# Substitutions in a helical minibinder against dihydrofolate reductase

The target, a bacterial dihydrofolate reductase: MISFLWAQDEKGVIGRNNQLPWYIPEDLKYFKKTTMGHPIVMGRKTFESIGKPLPGRQNIIITRDENFCAKDCLVLQSKHQLLNWADQQDKEVFITGGAEIFGLFMDKVDRLYVTKIFANIEGDTYFPIIDWSEWELVSSEKGPKNEENPYDYEFQVYERK

The starting binder, 63 residues long: DTRERLARLYRELIELIKNPEEKEFVRERLKHLRRMSPEDLFESATALFILIFELREEVEREQ

The predicted pose of the binder on its target:
Amino acid sequence: MISFLWAQDEKGVIGRNNQLPWYIPEDLKYFKKTTMGHPIVMGRKTFESIGKPLPGRQNIIITRDENFCAKDCLVLQSKHQLLNWADQQDKEVFITGGAEIFGLFMDKVDRLYVTKIFANIEGDTYFPIIDWSEWELVSSEKGPKNEENPYDYEFQVYERK
Amino acid sequence: DTRERLARLYRELIELIKNPEEKEFVRERLKHLRRMSPEDLFESATALFILIFELREEVEREQ
Repeated sequence: MISFLWAQDEKGVIGRNNQLPWYIPEDLKYFKKTTMGHPIVMGRKTFESIGKPLPGRQNIIITRDENFCAKDCLVLQSKHQLLNWADQQDKEVFITGGAEIFGLFMDKVDRLYVTKIFANIEGDTYFPIIDWSEWELVSSEKGPKNEENPYDYEFQVYERK
Repeated sequence: DTRERLARLYRELIELIKNPEEKEFVRERLKHLRRMSPEDLFESATALFILIFELREEVEREQ
């Protein structure tokens, strides 16, 4: 099972001026809780920016560079290799980005975990286009709004119809 | 401005990492910050923010 996990506003905004346009610690906790003990998949550029696998999860790096290696990570060279590997897993596999990797797997994703932020956020970076008519909302949970999390937002889960 | 903010994230990450080899890798990334494209800056900042948050939580949980 292949899943996406990300956060956006109602219009699909994910960034502004090369930064997240919000700070919502509860969403970061949700990311950790949802992915903990599961395989997570990222592009090489994303991994190289942090230089360390996220703790407690099998970190998988997608790159066409056959010479790339990363300690304590699984390195795969193609979409096909990941799909074959994921078919042998008992656990849900999370695609965590960046945008190029989301686009690569859009036709194969089974489940969407999206944090919808209900704010009118001006942005210049958008999540790849999704035909939402192909997706059924199966779970929605309001996140807490407070001084540290000053937004209205929901943790939504969609499954392909 | 974005580069300066990203540099602060890298320095914080270096302080949180215990493994010397991982520290050195991050130090090398910090040296190359000036040559990063705008797209790479965004993805780097997002990934760093997540990792730093999780490492801080780990430290707090041990207390």

The site on the target included a loop from Asn17 to Leu20, hydrophobic side chains such as Leu28, Phe31, Ile50 and Leu54, and the basic Lys29, Lys32, Lys45, Lys52 and Arg57. The binder's third helix supplied most of the starting interface, supported by the other two. All structures and binding outcomes described here were computed, not measured. Each candidate was made from the best design so far, called the reference, and compared with it.

## Candidate 1: Thr2 to Ala

Changing Thr2 to Ala, at the start of helix 1, improved predicted binding. Both side chains rested against target Asn18, so the contacts did not explain the gain. This candidate became the reference.

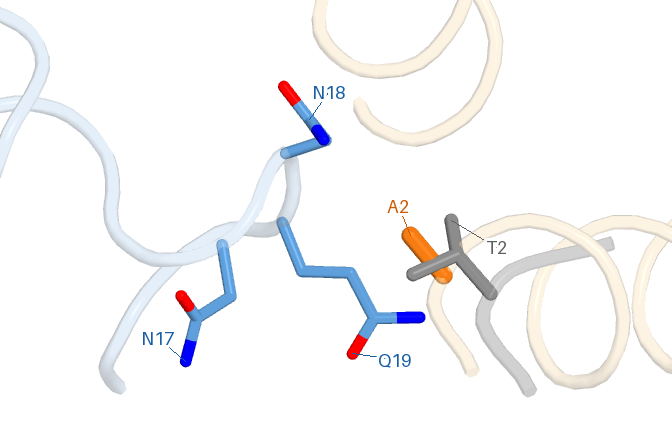
Thr2 to Ala near target Asn17, Asn18 and Gln19, with the old side chain gray, the new orange and target residues blue. Throughout, dashed lines are the polar contacts of just the one model drawn; the text goes by what most predictions agree on, which may be fewer bonds.

## Candidate 2: Phe25 to Leu and Phe53 to Tyr

Pairing Phe25 to Leu in helix 2 with Phe53 to Tyr in helix 3 left predicted binding essentially unchanged. Phe25 had lain against target Glu48 and Gly51, whereas leucine only grazed the glycine. Tyr53 kept target Leu28 and Lys29 but lost Pro25. Neither substitution was retained.

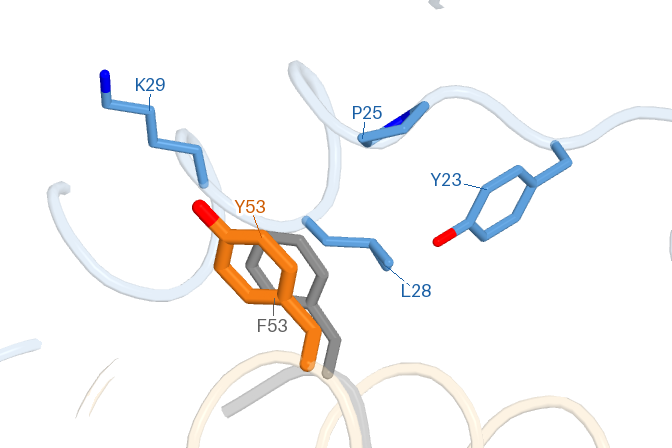
Phe53 to Tyr beside target Tyr23, Pro25, Leu28 and Lys29.

## Candidate 3: Phe53 to Tyr

Alone, Phe53 to Tyr scored about level with the reference and was set aside. The ring again gave up target Pro25 while holding Leu28 and Lys29, suggesting that this patch accepted either aromatic residue.

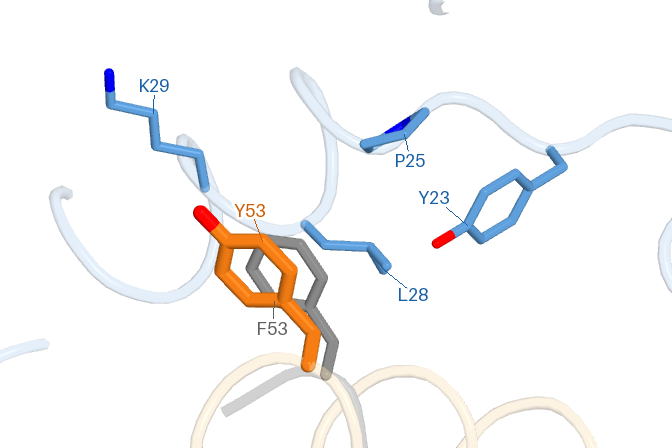
Phe53 to Tyr with target Tyr23, Pro25, Leu28 and Lys29.

## Candidate 4: Leu13 to Tyr

The modelled interaction got stronger with Leu13 to Tyr in helix 1. Leucine had scarcely reached target Ile50; the longer tyrosine packed against it and hydrogen-bonded to its backbone, a plausible source of the gain. Elsewhere, binder Ser44 acquired a hydrogen bond to target Ser49. Tyr13 was carried forward.

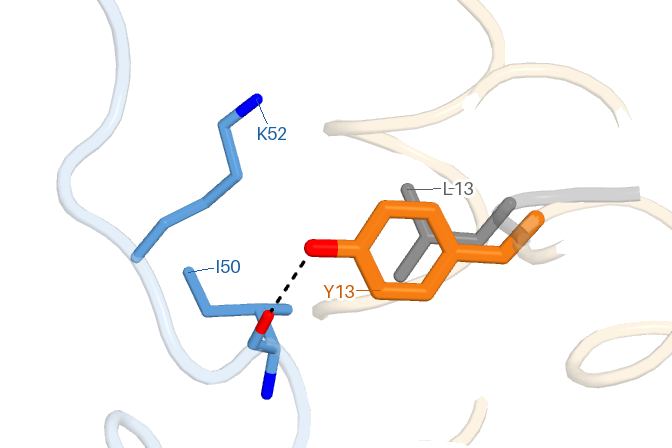
Leu13 to Tyr beside target Ile50 and Lys52.

## Candidate 5: Ala45 to His

With Ala45 to His in helix 3, the modelled interface improved. Alanine had only brushed target Asn18, while histidine settled against Gln19. Binder Phe42 and Thr46 also gained contact with target Leu20, so fuller coverage of this loop probably helped. His45 joined the reference.

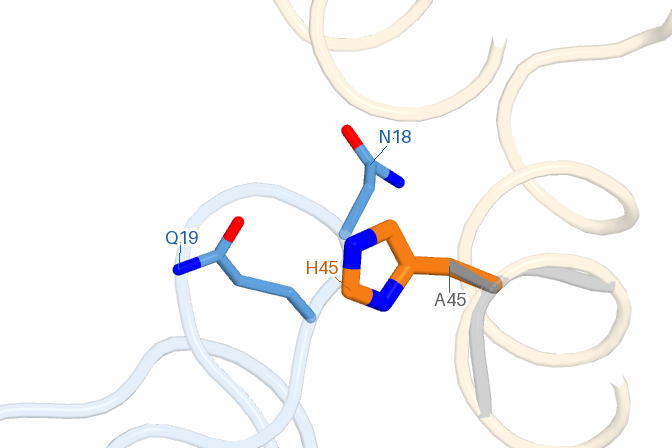
Ala45 to His near target Asn18 and Gln19.

## Candidate 6: Glu57 to Arg

Predicted binding was reduced by Glu57 to Arg, late in helix 3. The glutamate's salt bridge to target Lys32 disappeared, and arginine put a positive charge near target Lys29. Binder Glu58 took over the bridge, apparently without offsetting the charge reversal. Glu57 stayed.

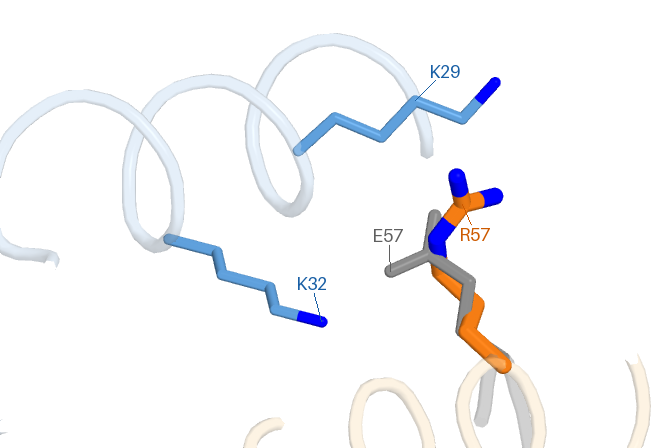
Binder Glu57 to Arg beside target Lys29 and Lys32.

## Candidate 7: Glu22 to Gln

Glu22 to Gln in helix 2 made little difference to the score. A salt bridge with target Lys52 gave way to glancing contact with target Ile50, Gly51 and Lys52, implying that this ion pair contributed little. The reference stood.

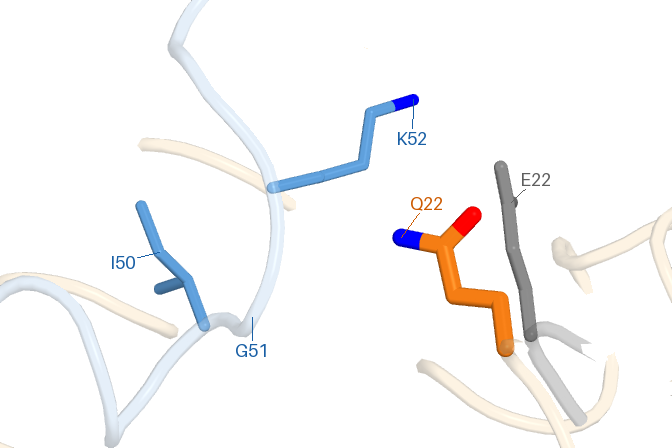
Glu22 to Gln near target Ile50, Gly51 and Lys52.

## Candidate 8: Glu43 to Val

Changing Glu43 to Val in helix 3 sharply reduced predicted binding, and was dropped. Glutamate had lain against target Gly98 and hydrogen-bonded to the backbone of Ala99. Valine's side chain cannot make that bond and suits helices less well, but the candidate could not be placed reliably on the target, so any explanation remained tentative.

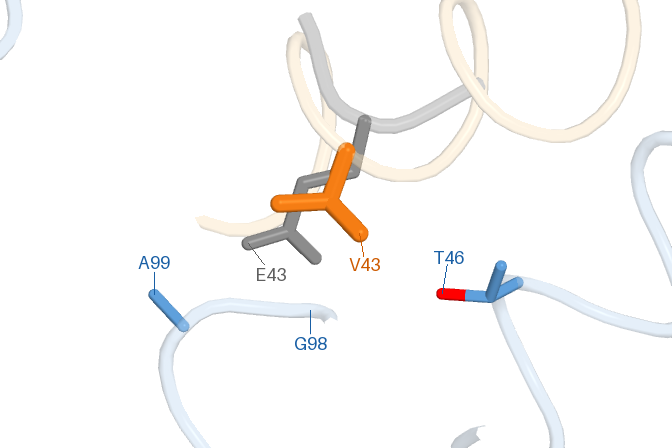
Glu43 to Val, overlaid on the earlier design's pose, with target Thr46, Gly98 and Ala99.

## Candidate 9: Arg61 to Lys

The modelled interaction held about steady after Arg61 to Lys, near the end of helix 3. Arginine had made no persistent target contact. Lysine approached the like-charged target Lys32, while binder Glu58 gained a salt bridge to that residue, perhaps balancing the repulsion. The substitution was not kept.

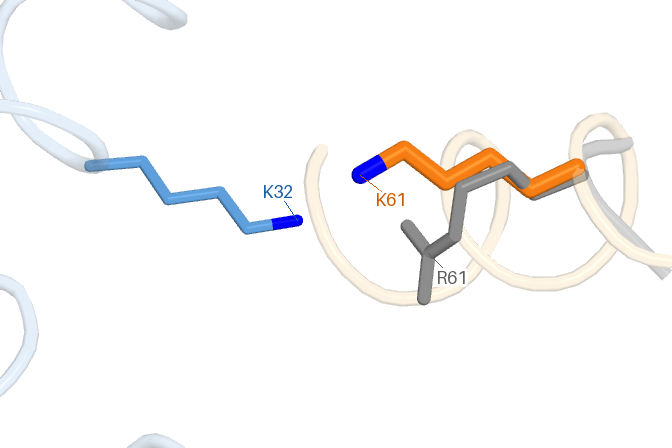
Arg61 to Lys near target Lys32.

## Candidate 10: Phe42 to Ser

Phe42 to Ser in helix 3 was inferior by the score. The ring had nestled among target Ile14, Gly15, Asn18, Gln19, Leu20 and Thr125. Serine reached only Asn18, and its new hydrogen bond there seemed a poor exchange for such broad packing. Phe42 remained.

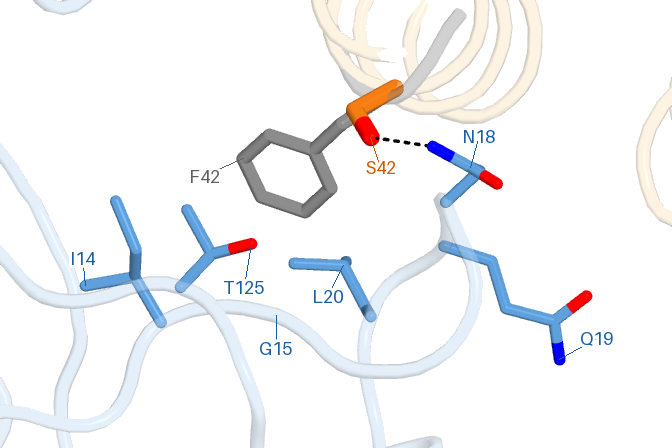
Phe42 to Ser among target Ile14, Gly15, Asn18, Gln19, Leu20 and Thr125.

## Candidate 11: Pro38 to Gly and Thr46 to Arg

Together, Pro38 to Gly and Thr46 to Arg in helix 3 strengthened the modelled interaction. Gly38 preserved proline's backbone hydrogen bond to target Asn18. Arg46 kept threonine's contact with target Leu20 and added a hydrogen bond to the backbone of target Thr96. Binder Glu43 switched its hydrogen bond from target Ala99 to target Thr46. Arginine's reach may have helped, but neither substitution was tested alone. Both entered the reference.

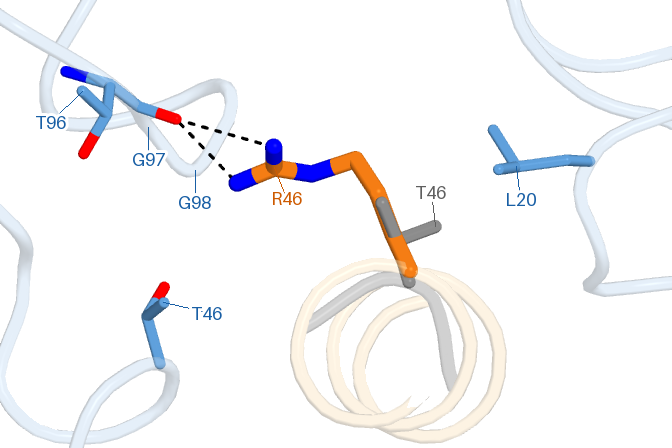
Binder Thr46 to Arg with target Leu20, Thr46, Thr96, Gly97 and Gly98.

## Candidate 12: Phe25 to His

The modelled interface deteriorated on changing Phe25 to His. Phenylalanine had covered target Glu48, Ile50 and Gly51; histidine found no lasting contact, and binder Tyr13 lost its packing against target Ile50. Since leucine had been tolerated with little contact in an earlier pair, polarity may have mattered more than lost packing. Phe25 was retained.

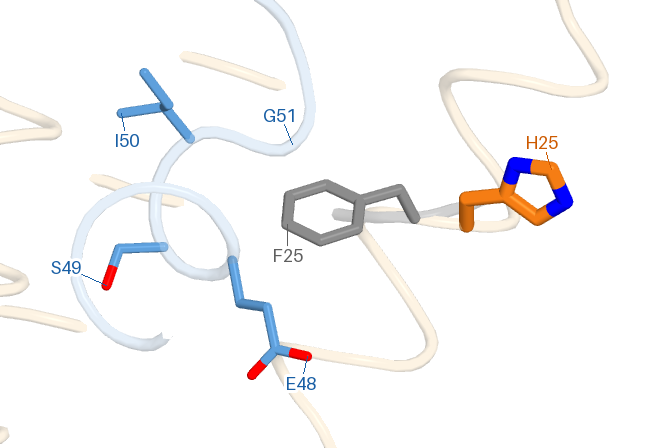
Phe25 to His beside target Glu48, Ser49, Ile50 and Gly51.

## Candidate 13: Glu54 to Asp

Glu54 to Asp in helix 3 made the modelled interaction much weaker, and was discarded. Both acids touched target Lys32 and formed a salt bridge with target Arg57. However, binder Phe25, Phe42 and Glu43 each lost some packing. The shorter side chain may have shifted the binder to preserve its bridge, though the contacts did not clearly explain so large a loss.

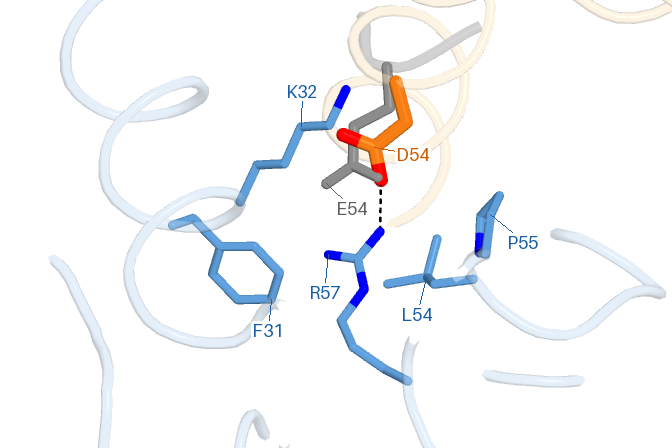
Glu54 to Asp with target Phe31, Lys32, Leu54, Pro55 and Arg57.

## Candidate 14: Ala2 to Leu

By the score, Ala2 to Leu was far inferior. Alanine had touched target Asn18; leucine instead met Leu20 and made a backbone hydrogen bond to Gln19. Binder Arg5 lost its hold on target Gln19, and binder Tyr10 its hydrogen bond to target Ser49, suggesting that the extra bulk displaced helix 1. Ala2 stayed.

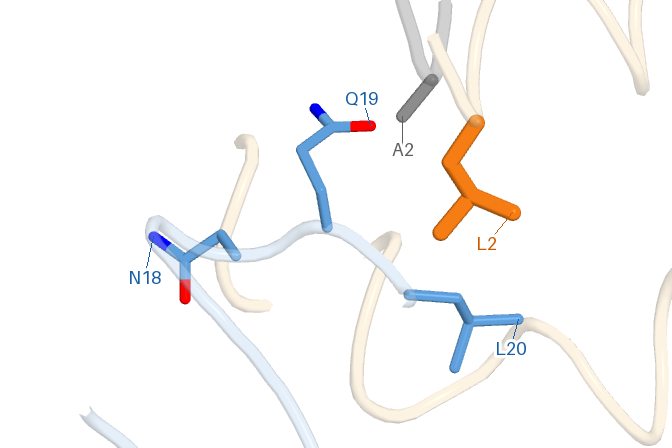
Ala2 to Leu, with the old binder overlaid on the new pose, near target Asn18, Gln19 and Leu20.

## Candidate 15: Glu58 to Asp

Shortening Glu58 to Asp in helix 3 reduced predicted binding. Either acid bridged to target Lys32, but binder Arg61 now sat near that lysine, and binder Phe25 lost target Glu48 and Ile50. These shifts, or aspartate's lower helix propensity, may have been responsible. The reference was unaltered.

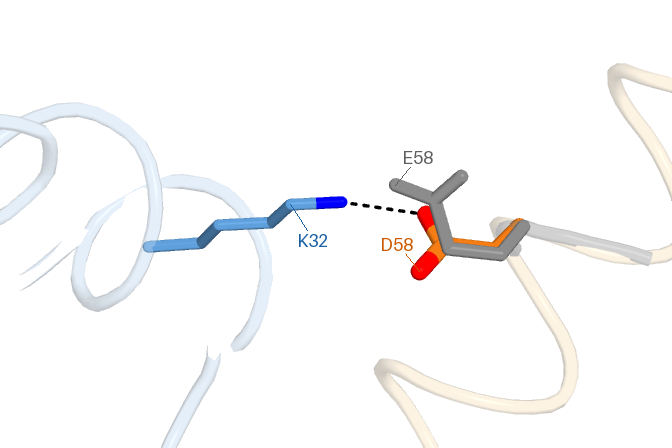
Glu58 to Asp beside target Lys32.

## Candidate 16: Glu39 to Phe

After Glu39 to Phe, early in helix 3, the modelled interface deteriorated severely. The ring packed against target Ala99, which glutamate had merely skimmed, but binder Glu43 lost packing with target Thr46, as did binder Phe25 with target Glu48. Added bulk or lost charge might have contributed, though the size of the drop was unexplained. Glu39 was kept.

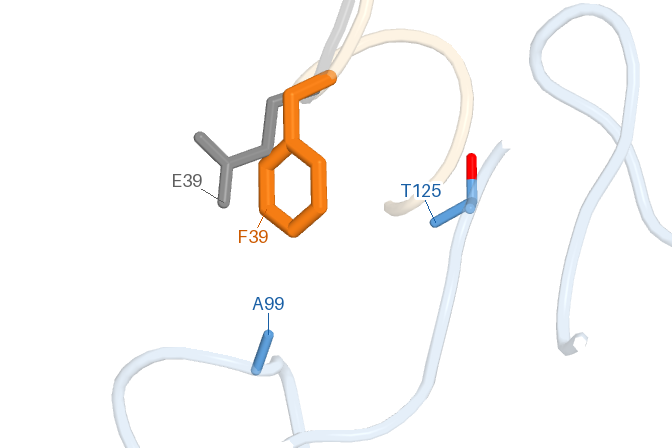
Glu39 to Phe near target Ala99 and Thr125.

## Candidate 17: Phe49 to Thr

Phe49 to Thr in helix 3 was superior by the score and became the reference. Threonine retained the ring's contacts with target Leu20, Tyr23 and Leu28. Binder Phe42 gained a backbone-to-backbone hydrogen bond with target Asn18, and binder His45 bonded to the backbone of target Leu20. Although some packing was lost elsewhere, the smaller residue may have let the helix seat better against this loop.

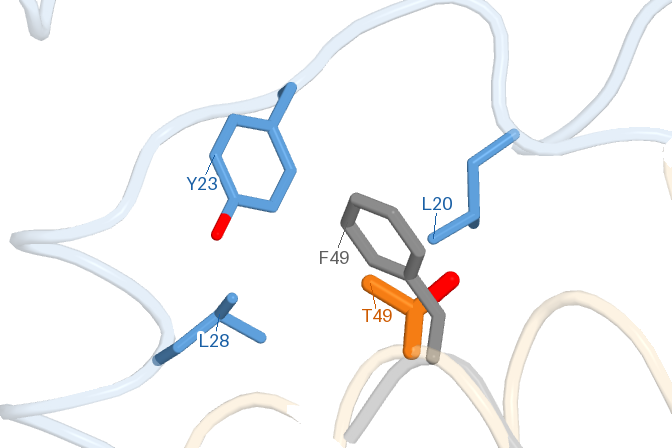
Phe49 to Thr beside target Leu20, Tyr23 and Leu28.

## Candidate 18: Arg5 to Asn

Predicted binding was effectively unchanged by Arg5 to Asn in helix 1. Asparagine reproduced both the packing and the hydrogen bond with target Gln19, so the positive charge appeared dispensable. The substitution was not adopted.

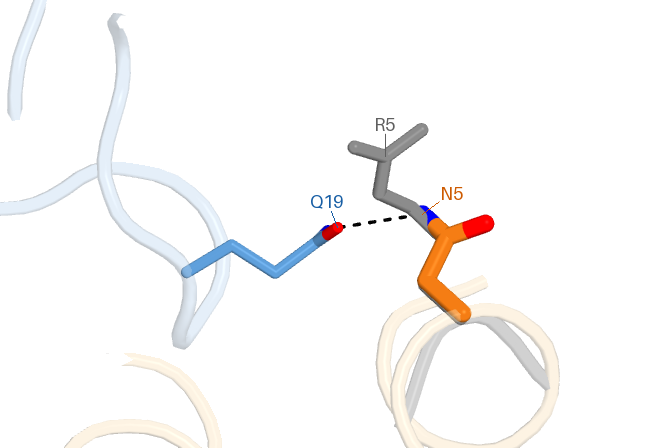
Arg5 to Asn beside target Gln19.

## Candidate 19: Glu28 to Arg

Switching Glu28 to Arg in helix 2 left the modelled interaction much as before. Neither side chain engaged the target consistently, which probably explained the indifference to charge. The reference stood.

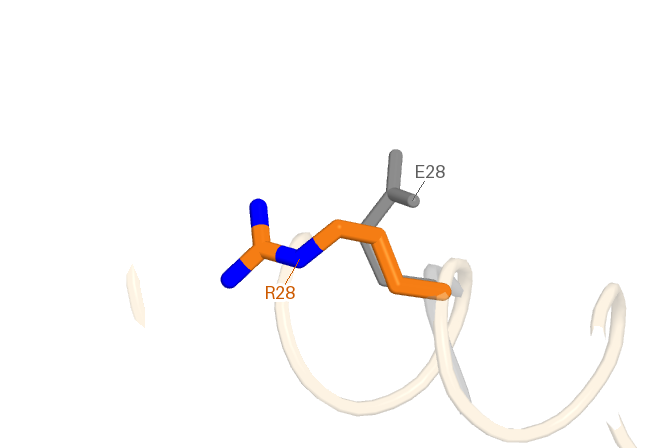
Glu28 to Arg, with no target residue near enough to draw.

## The final design

Candidate 17 was the best overall: DARERLARLYREYIELIKNPEEKEFVRERLKHLRRMSGEDLFESHRALTILIFELREEVEREQ

It carried Thr2 to Ala, Leu13 to Tyr, Pro38 to Gly, Ala45 to His, Thr46 to Arg and Phe49 to Thr, and its predicted binding was greatly improved over the start.

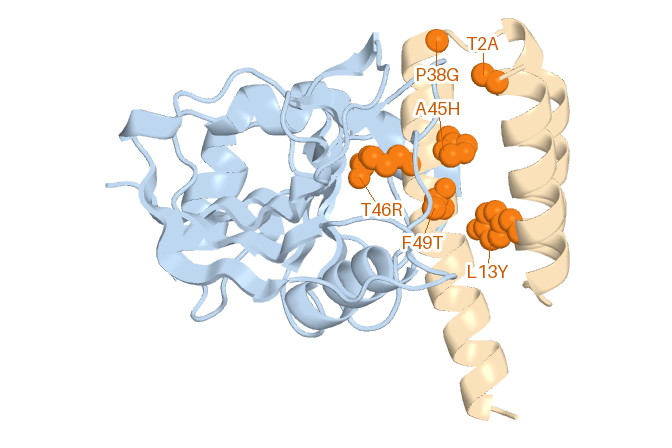
The final complex, with the target pale blue, the binder pale orange and substituted side chains as orange spheres.

## What this target wants from a binder

The predictions favored a third helix fitted closely to the target's Asn17 to Leu20 loop, with a broad aromatic ring at binder position 42, histidine at 45 and threonine rather than phenylalanine at 49. Binder Arg46 was favored together with Gly38. Binder Leu48, Ile50 and Leu51, never varied, covered hydrophobic target residues, and position 53 accepted phenylalanine or tyrosine. The supporting helices did best with a small residue at 2, a hydrogen-bonding tyrosine at 13 and a nonpolar side chain at 25.

The predictions also favored binder glutamates: at 43 for hydrogen bonding, and at 54, 57 and 58 facing the basic patch around target Lys32 and Arg57. They disfavored shortening binder Glu54 or Glu58, reversing the charge at 57, and placing leucine at 2, histidine at 25, phenylalanine at 39, serine at 42 or valine at 43. Charge mattered little at binder positions 5, 22 and 28.